Scientist: A histidine on one helix of the target, acylphosphatase from Pseudomonas, marks this site, with tyrosines nearby and a 77-residue minibinder lying against it.

The target is: MTGHETPETTLHKEQYHGIATLTGSRNIRGFACALGQYFRSYIAQDIGFSYKWVRLPDGTVHFAIVGSRAVQDVFEHYLTHNQGDYFNSSTFTRYGRNDKAFKRVFNGHFEQRQLPNGFASGGSQ

The starting binder is: SEAKRLRREFSEAVEELKEKVKKSKKLAENAKSYLVSLLDFLRNKVNALPDDEVIEGSKHSISLYHILKRSVSRINQ

In silico complex, binder last:
Amino acid sequence: MTGHETPETTLHKEQYHGIATLTGSRNIRGFACALGQYFRSYIAQDIGFSYKWVRLPDGTVHFAIVGSRAVQDVFEHYLTHNQGDYFNSSTFTRYGRNDKAFKRVFNGHFEQRQLPNGFASGGSQ
Amino acid sequence: SEAKRLRREFSEAVEELKEKVKKSKKLAENAKSYLVSLLDFLRNKVNALPDDEVIEGSKHSISLYHILKRSVSRINQ
């Protein structure tokens, strides 16, 4: 019987949410790709995280990241380290574990993305 | 105090790992810059914790430090 959890699995189970609001964003797909590479190459391949982003018509991007506190710390640092390369400025808000405010805020950003004359071309939505 | 000892010991560990990163022949210069900056960020977070919170509040930063230490060792081998 193997009921013993590994340290990486325990770290992954802490599910916190954060939202970065990026202004003057450019190449957000490259930003997201580079984030994944930093985690895999320099942090650990087994550290779990996920992300989702939406671009508004004015170019503002809301980038959500989900993971442990360590994931949130690395991401907050990643924002600071990459300012000027992928965006002009950012703010970052952390939400508590299971905080319903995260869903309300992020769903509002998706609704704003879909407004007439402001629709971003983002696929099947 | 235990809080001051923890801050000092972690700062020393961070500085030691930063030197390993800086001296690496395998890491690209931008990766060195990123890792050194991240390690400083972790040290600063721990040093900013109040004395009565540092033992418990530093656990996540210390865990990430150990993850980074293993990653640097793997890259340098």
């Amino acid at each position: 019987m193997t009921g013993h959890e590994t340290p990486e699995t325990t770290l992954h189970k802490e599910q916190y949410h954060g939202i970065a609001t990026l202004t003057g964003s450019r190449n957000i797909r490259g930003f997201a790709c580079a984030l994944g590479q930093y985690f895999r190459s320099y942090i650990a391949q087994d550290i779990g995280f996920s992300y989702k982003w939406v671009r508004l018509p004015d170019g503002t991007v809301h980038f959500a990241i989900v993971g442990s506190r360590a994931v949130q710390d690395v991401f907050e640092h990643y924002l600071t380290h990459n300012q000027g390369d992928y965006f002009n400025s950012s703010t970052f808000t952390r939400y508590g574990r299971n905080d319903k405010a995260f869903k309300r805020v992020f769903n509002g950003h998706f609704e704003q993305r879909q407004l007439p004359n402001g629709f971003a071309s983002g696929g099947s939505q | 105090s235990e809080a001051k000892r923890l801050r000092r010991e972690f700062s020393e560990a961070v500085e030691e790992l930063k030197e390993k990163v800086k001296k690496s022949k395998k890491l690209a210069e931008n990766a060195k810059s990123y890792l050194v900056s991240l390690l400083d960020f972790l040290r600063n977070k721990v040093n900013a914790l109040p004395d009565d919170e540092v033992i418990e509040g530093s656990k996540h930063s210390i865990s990430l430090y150990h993850i980074l230490k293993r990653s640097v060792s793997r890259i340098n081998q």

Colleague: That histidine is the target's H77, which meets the binder's second helix. The third helix reaches target Y42, I43 and V74. All structures and outcomes here are computed, not measured, and reflect how a structure predictor rates each variant's interface.

Scientist: With the start as the baseline, what does L to I at binder position 38 do?

Colleague: It scores below the baseline. L38 rests against target H77 and shares a backbone hydrogen bond with it, whereas the variant has no reliable placement. Isoleucine branches nearer the backbone, which may fit this helical position poorly.

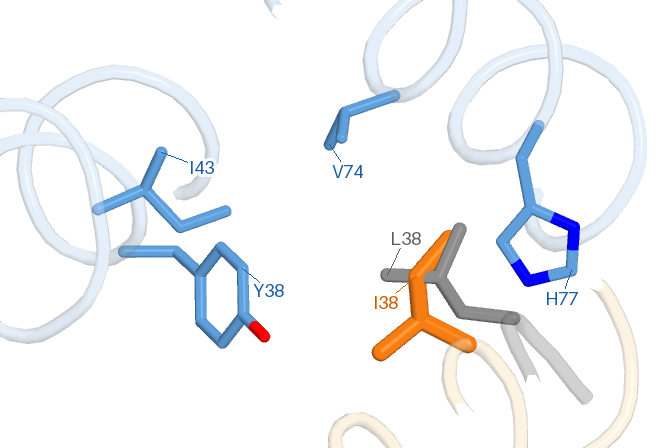
L to I at binder position 38 beside target V74 and H77, with the old side chain gray, the new one orange and target residues blue. Throughout, dashed lines are the polar contacts of just the one model drawn; some don't hold up in repeat predictions, and the text doesn't count them.

Scientist: What about K to N at position 45 with S to H at 71?

Colleague: That is far less likely to bind, by the model. Binder K45 forms a salt bridge with target D73, and binder S71 hydrogen-bonds to the backbone of target Y42. The variant has no dependable pose; lost charge or added bulk could be responsible.

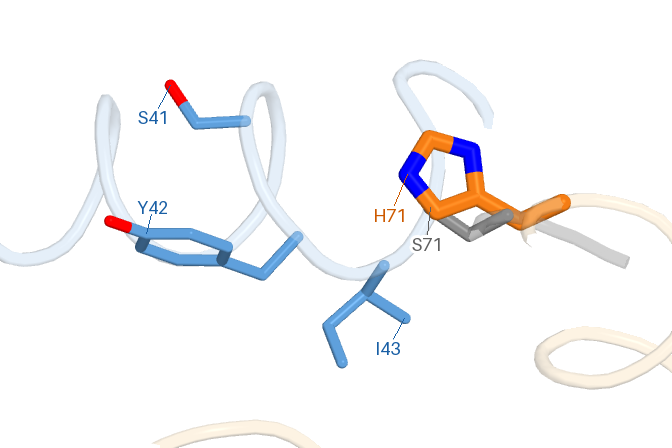
S to H at binder position 71, near target S41, Y42 and I43.

Scientist: And Y to R at position 34?

Colleague: It scores below the baseline. The binder's tyrosine lies among the rings of target Y38, H77 and H81. Arginine leaves the docking uncertain, perhaps because a flexible, charged chain replaces a flat ring poorly.

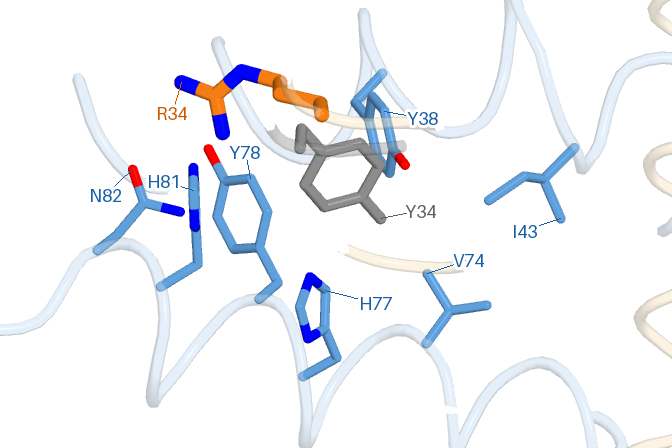
Y to R at binder position 34, among target Y38, H77 and H81.

Scientist: How does S to D at position 37 fare?

Colleague: By the model, it is less likely to bind. Binder S37 touches and hydrogen-bonds to target H77; with aspartate, no clear pose emerges. A small hydroxyl, able to donate or accept, may suit the histidine better.

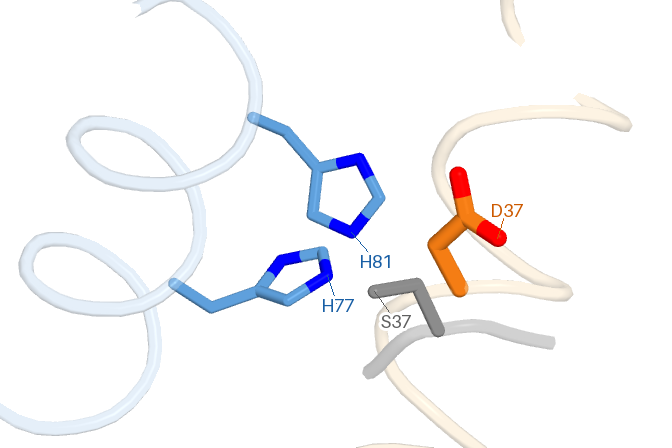
S to D at binder position 37, beside target H77 and H81.

Scientist: Take N to M at position 30 with L to R at 68.

Colleague: The pair scores far below the baseline and cannot be placed with confidence. Binder N30 only grazes target H81, while binder L68 covers target I43. A charge against that hydrophobic residue is the likelier cause, though neither change appears alone.

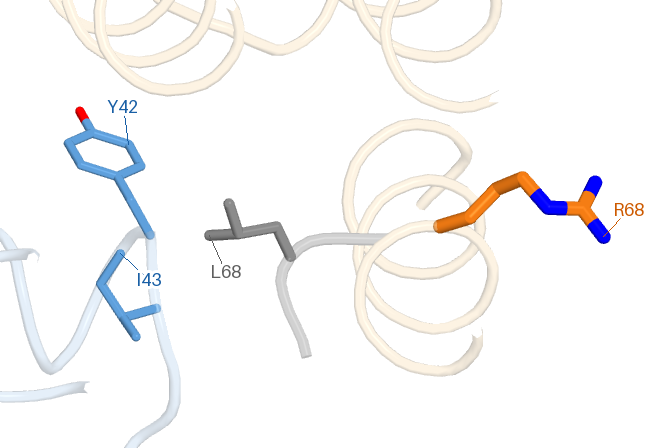
L to R at binder position 68, overlaid on the earlier pose near target Y42 and I43.

Scientist: What of S to Y at position 63 with H to N at 66?

Colleague: This variant scores above the baseline and replaces it. Neither old residue holds a steady contact. Now binder Y63 lies against target E8, H12 and A70, and binder N66 brushes E8. The ring plausibly fills unused space, but the credit belongs to the pair.

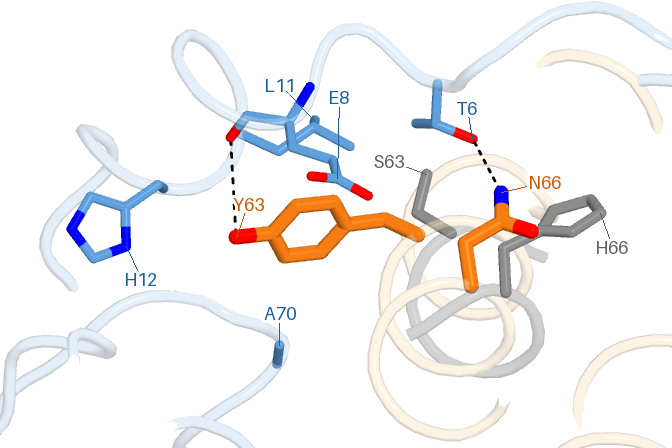
S to Y at binder position 63 and H to N at 66, near target E8, H12 and A70.

Scientist: From there, F to W at position 41 with S to V at 71?

Colleague: It is less likely to bind, by the model. Tryptophan keeps the phenylalanine's contacts with target D73, E76 and H77. Valine gives up the hydrogen bond to target Y42's backbone and scarcely reaches the surface. That loss may outweigh new packing of binder L64 on target I43 and binder I67 on target I47.

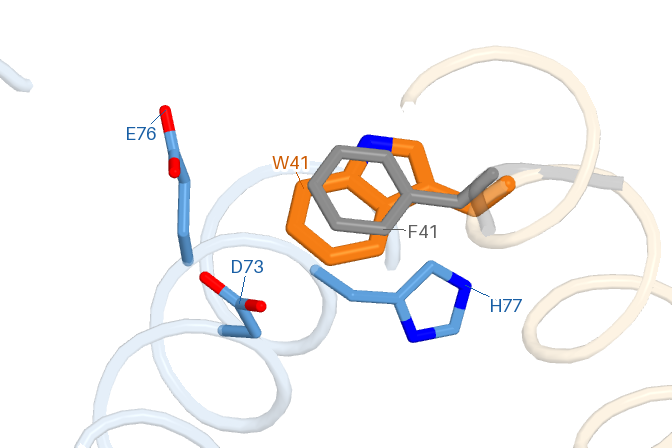
F to W at binder position 41, against target D73, E76 and H77.

Scientist: And K to L at position 45 with L to Q at 64?

Colleague: Those score far below the baseline, with no trustworthy pose. The binder gives up its salt bridge to target D73 and puts a polar amide where L64 meets target A70 and V74. Either could hurt.

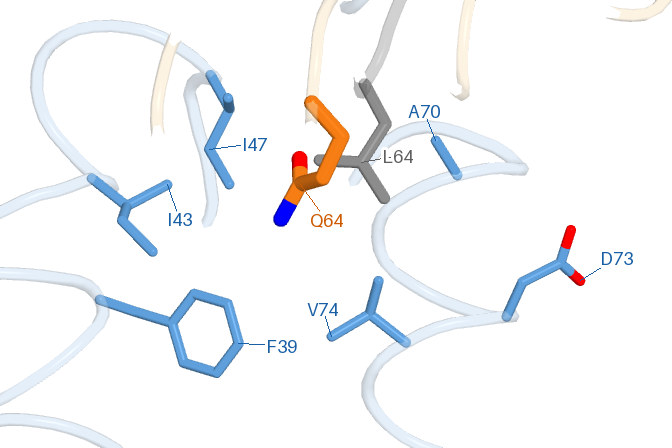
L to Q at binder position 64, near target A70 and V74.

Scientist: What happens with I to L at position 67?

Colleague: By the model, it is far more likely to bind, and it becomes the baseline. Both side chains touch target I43, and binder Y34 gains contact with target Y42. That hardly explains so large a gain; leucine may simply sit better in the helix.

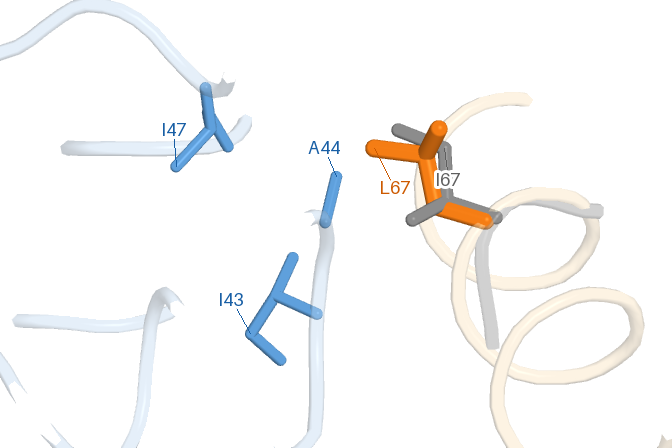
I to L at binder position 67, beside target I43, A44 and I47.

Scientist: Consider L to R at position 38 with L to V at 64.

Colleague: The variant scores far below the baseline, and its placement is unresolved. These binder leucines lie against target H77 and against A70 and V74, respectively. Arginine adds charge and valine shortens the reach, so both may spoil a close fit.

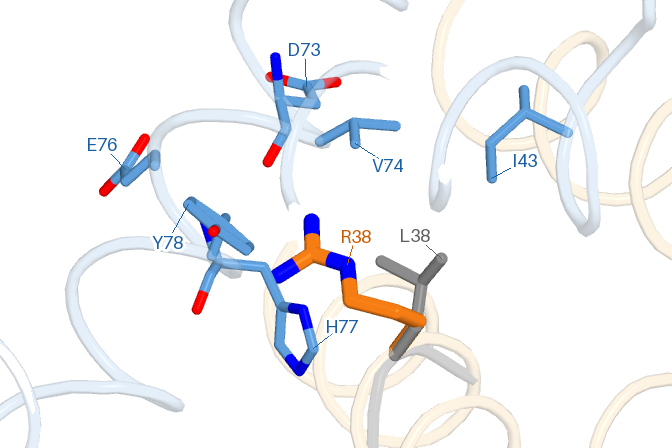
L to R at binder position 38, overlaid on the earlier pose near target V74 and H77.

Scientist: Then F to M at position 41 with L to Y at 64?

Colleague: That is much less likely to bind, by the model, and has no settled pose. The binder loses its ring over target D73, E76 and H77, while tyrosine may crowd target A70 and V74. The effects cannot be separated.

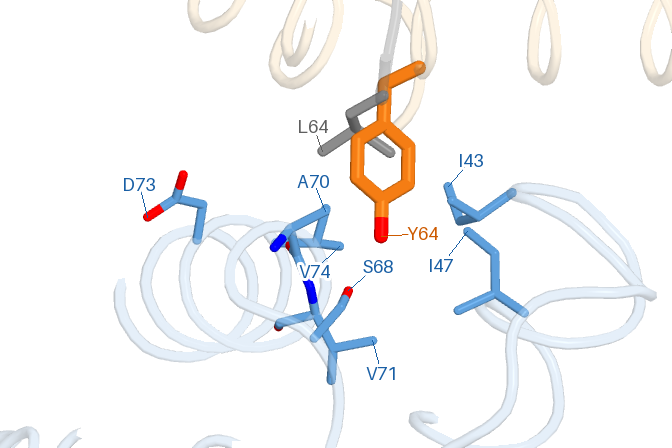
L to Y at binder position 64, near target I43, A70 and V74.

Scientist: How about Y to F at position 63?

Colleague: It scores about level with the baseline, which stays. Phenylalanine keeps target E8, H12 and A70 and adds L11 and I47, while binder S71 gains packing on target Y42. The hydroxyl seems dispensable, and extra contacts need not raise the score.

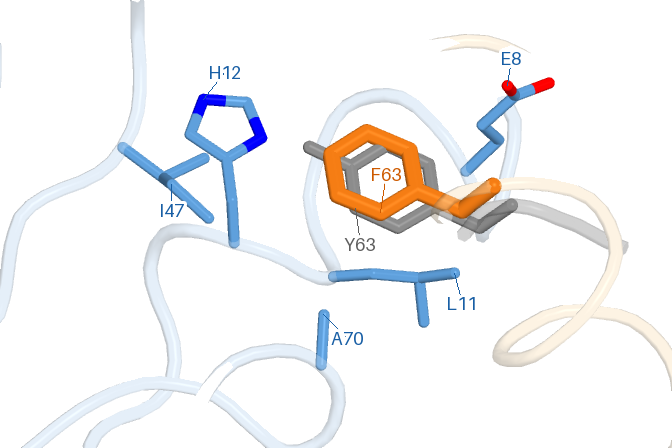
Y to F at binder position 63, among target E8, L11, H12, I47 and A70.

Scientist: And L to Y at position 27?

Colleague: It scores below the baseline. This binder loop residue touches target Y42 either way, though binder Y34 loses its contact there. The rigid ring may be awkward to accommodate, but the contacts leave the cause open.

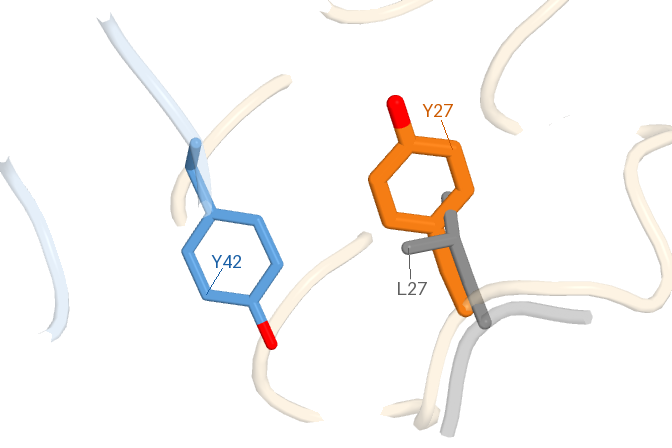
L to Y at binder position 27, beside target Y42.

Scientist: What about F to L at position 41 with Y to R at 63?

Colleague: The model makes it far less likely to bind. Leucine retains target H77 but loses D73 and E76, and arginine finds no lasting partner. The binder shifts, its Y34 leaving target Y42 and its L64 leaving target A70. The rings may help hold it in register.

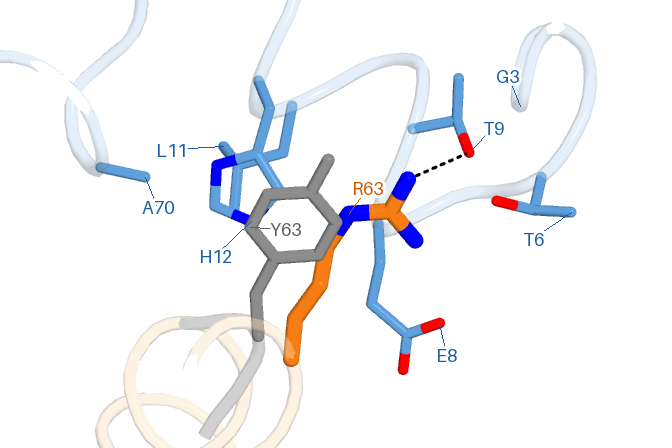
Y to R at binder position 63, near target E8, H12 and A70.

Scientist: And K to M at position 45?

Colleague: That scores below the baseline. The lysine here forms salt bridges with target D73 and E76, despite the like charge of target R94 nearby. Methionine merely touches D73; binder F41 also loses both acids, and binder Y34 loses target Y42. Methionine is similar in length, so the charge probably matters.

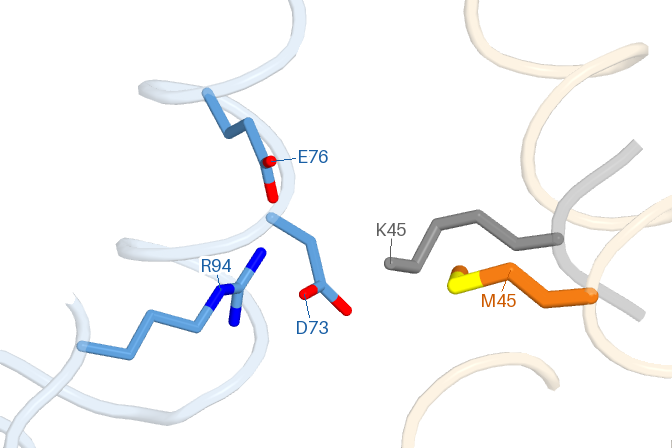
K to M at binder position 45, near target D73, E76 and R94.

Scientist: What does L to R at position 35 with R to K at 74 do?

Colleague: It scores far below the baseline. The new arginine still touches target Y42, but lysine loses binder R74's hydrogen bond to the backbone of target S41. The pose moves: despite some new contacts, binder A31 and Y34 leave target Y42, and binder L68 trades target I43 for Y42. Either change could drive this.

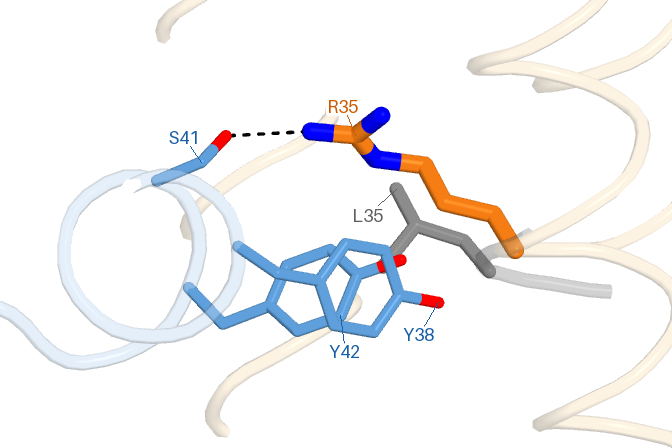
L to R at binder position 35, near target Y38, S41 and Y42.

Scientist: How does L to M at position 27 compare?

Colleague: It is about as likely to bind, by the model, so the baseline stands. Methionine has no steady contact, and binder Y34 loses target Y42. Neither residue's contact with Y42 appears essential, so losing Y34's is a weak explanation for the earlier drops.

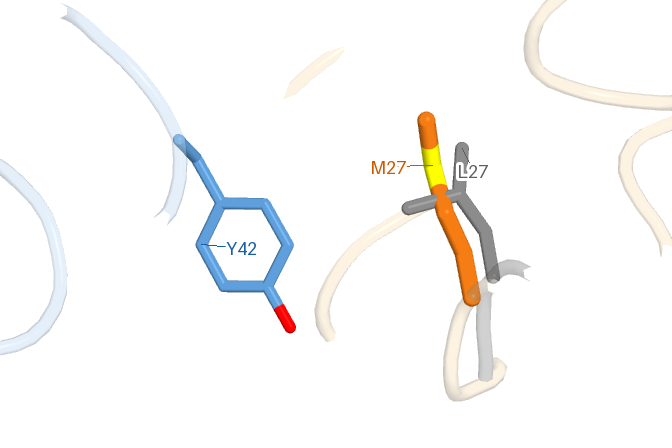
L to M at binder position 27, near target Y42.

Scientist: And F to Y at position 41?

Colleague: The score is essentially unchanged, and the baseline keeps phenylalanine. Tyrosine still covers target D73 and H77 and hydrogen-bonds to E76. That bond may only repay the cost of taking the groups out of water.

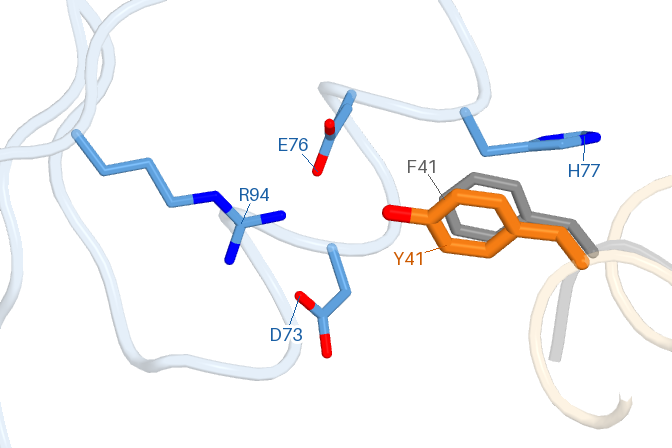
F to Y at binder position 41, beside target D73, E76 and H77.

Scientist: What about A to T at position 31 with H to T at 60?

Colleague: The pair scores above the baseline and is kept. Binder T31 touches target Y42 as alanine does. Binder T60 gives up histidine's contact with target L11 and hydrogen bond to R69, and lies against R69 and A70. Binder Y34 gains target Y78, and binder S37 adds hydrogen bonds with target H77 and H81. Binder Y34 and L35 lose target Y42, and binder Y63 loses target E8. The second helix may seat better, but neither change can be credited alone.

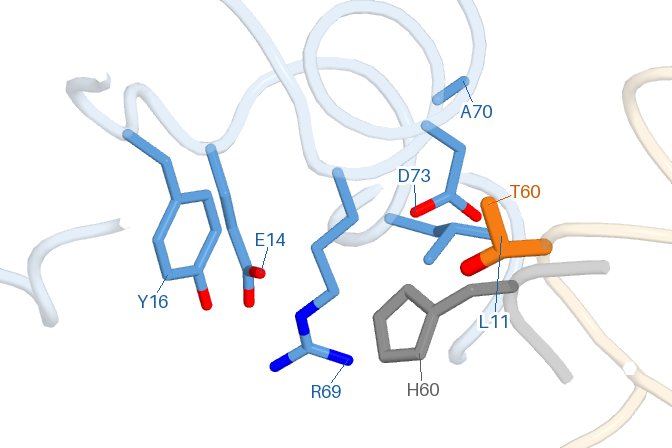
H to T at binder position 60, near target L11, R69 and A70.

Scientist: Which design is best overall?

Colleague: That one, carrying T31, T60, Y63, N66 and L67. It scores far above the start, with a confidently predicted interface.

Its sequence is: SEAKRLRREFSEAVEELKEKVKKSKKLAENTKSYLVSLLDFLRNKVNALPDDEVIEGSKTSIYLYNLLKRSVSRINQ

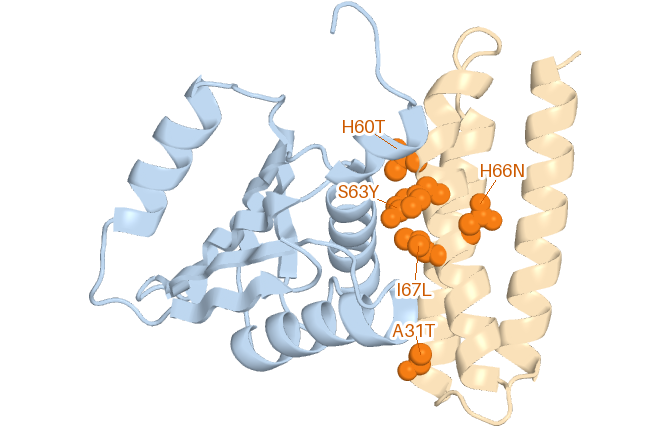
The final complex, with the target pale blue, the binder pale orange and side chains that differ from the start as orange spheres.

Scientist: So what does this target want from a binder?

Colleague: Around target H77, the predictions favor binder Y34, a small hydroxyl at 37, leucine at 38 and phenylalanine or tyrosine at 41. They favor a positive charge at binder position 45, facing target D73, and an aromatic ring at 63, over target H12 and A70. Binder leucines at 64, 67 and 68 cover target V74 and I43, serine at 71 reaches the target backbone, and the threonines at 31 and 60 are favored as a pair.

They disfavor isoleucine at binder position 38 or 67, tyrosine at 27, arginine at 34, aspartate at 37 and an uncharged residue at 45. Replacing L64 or S71, or putting arginine on the binder's hydrophobic face, also looks unfavorable, though that evidence comes from paired changes.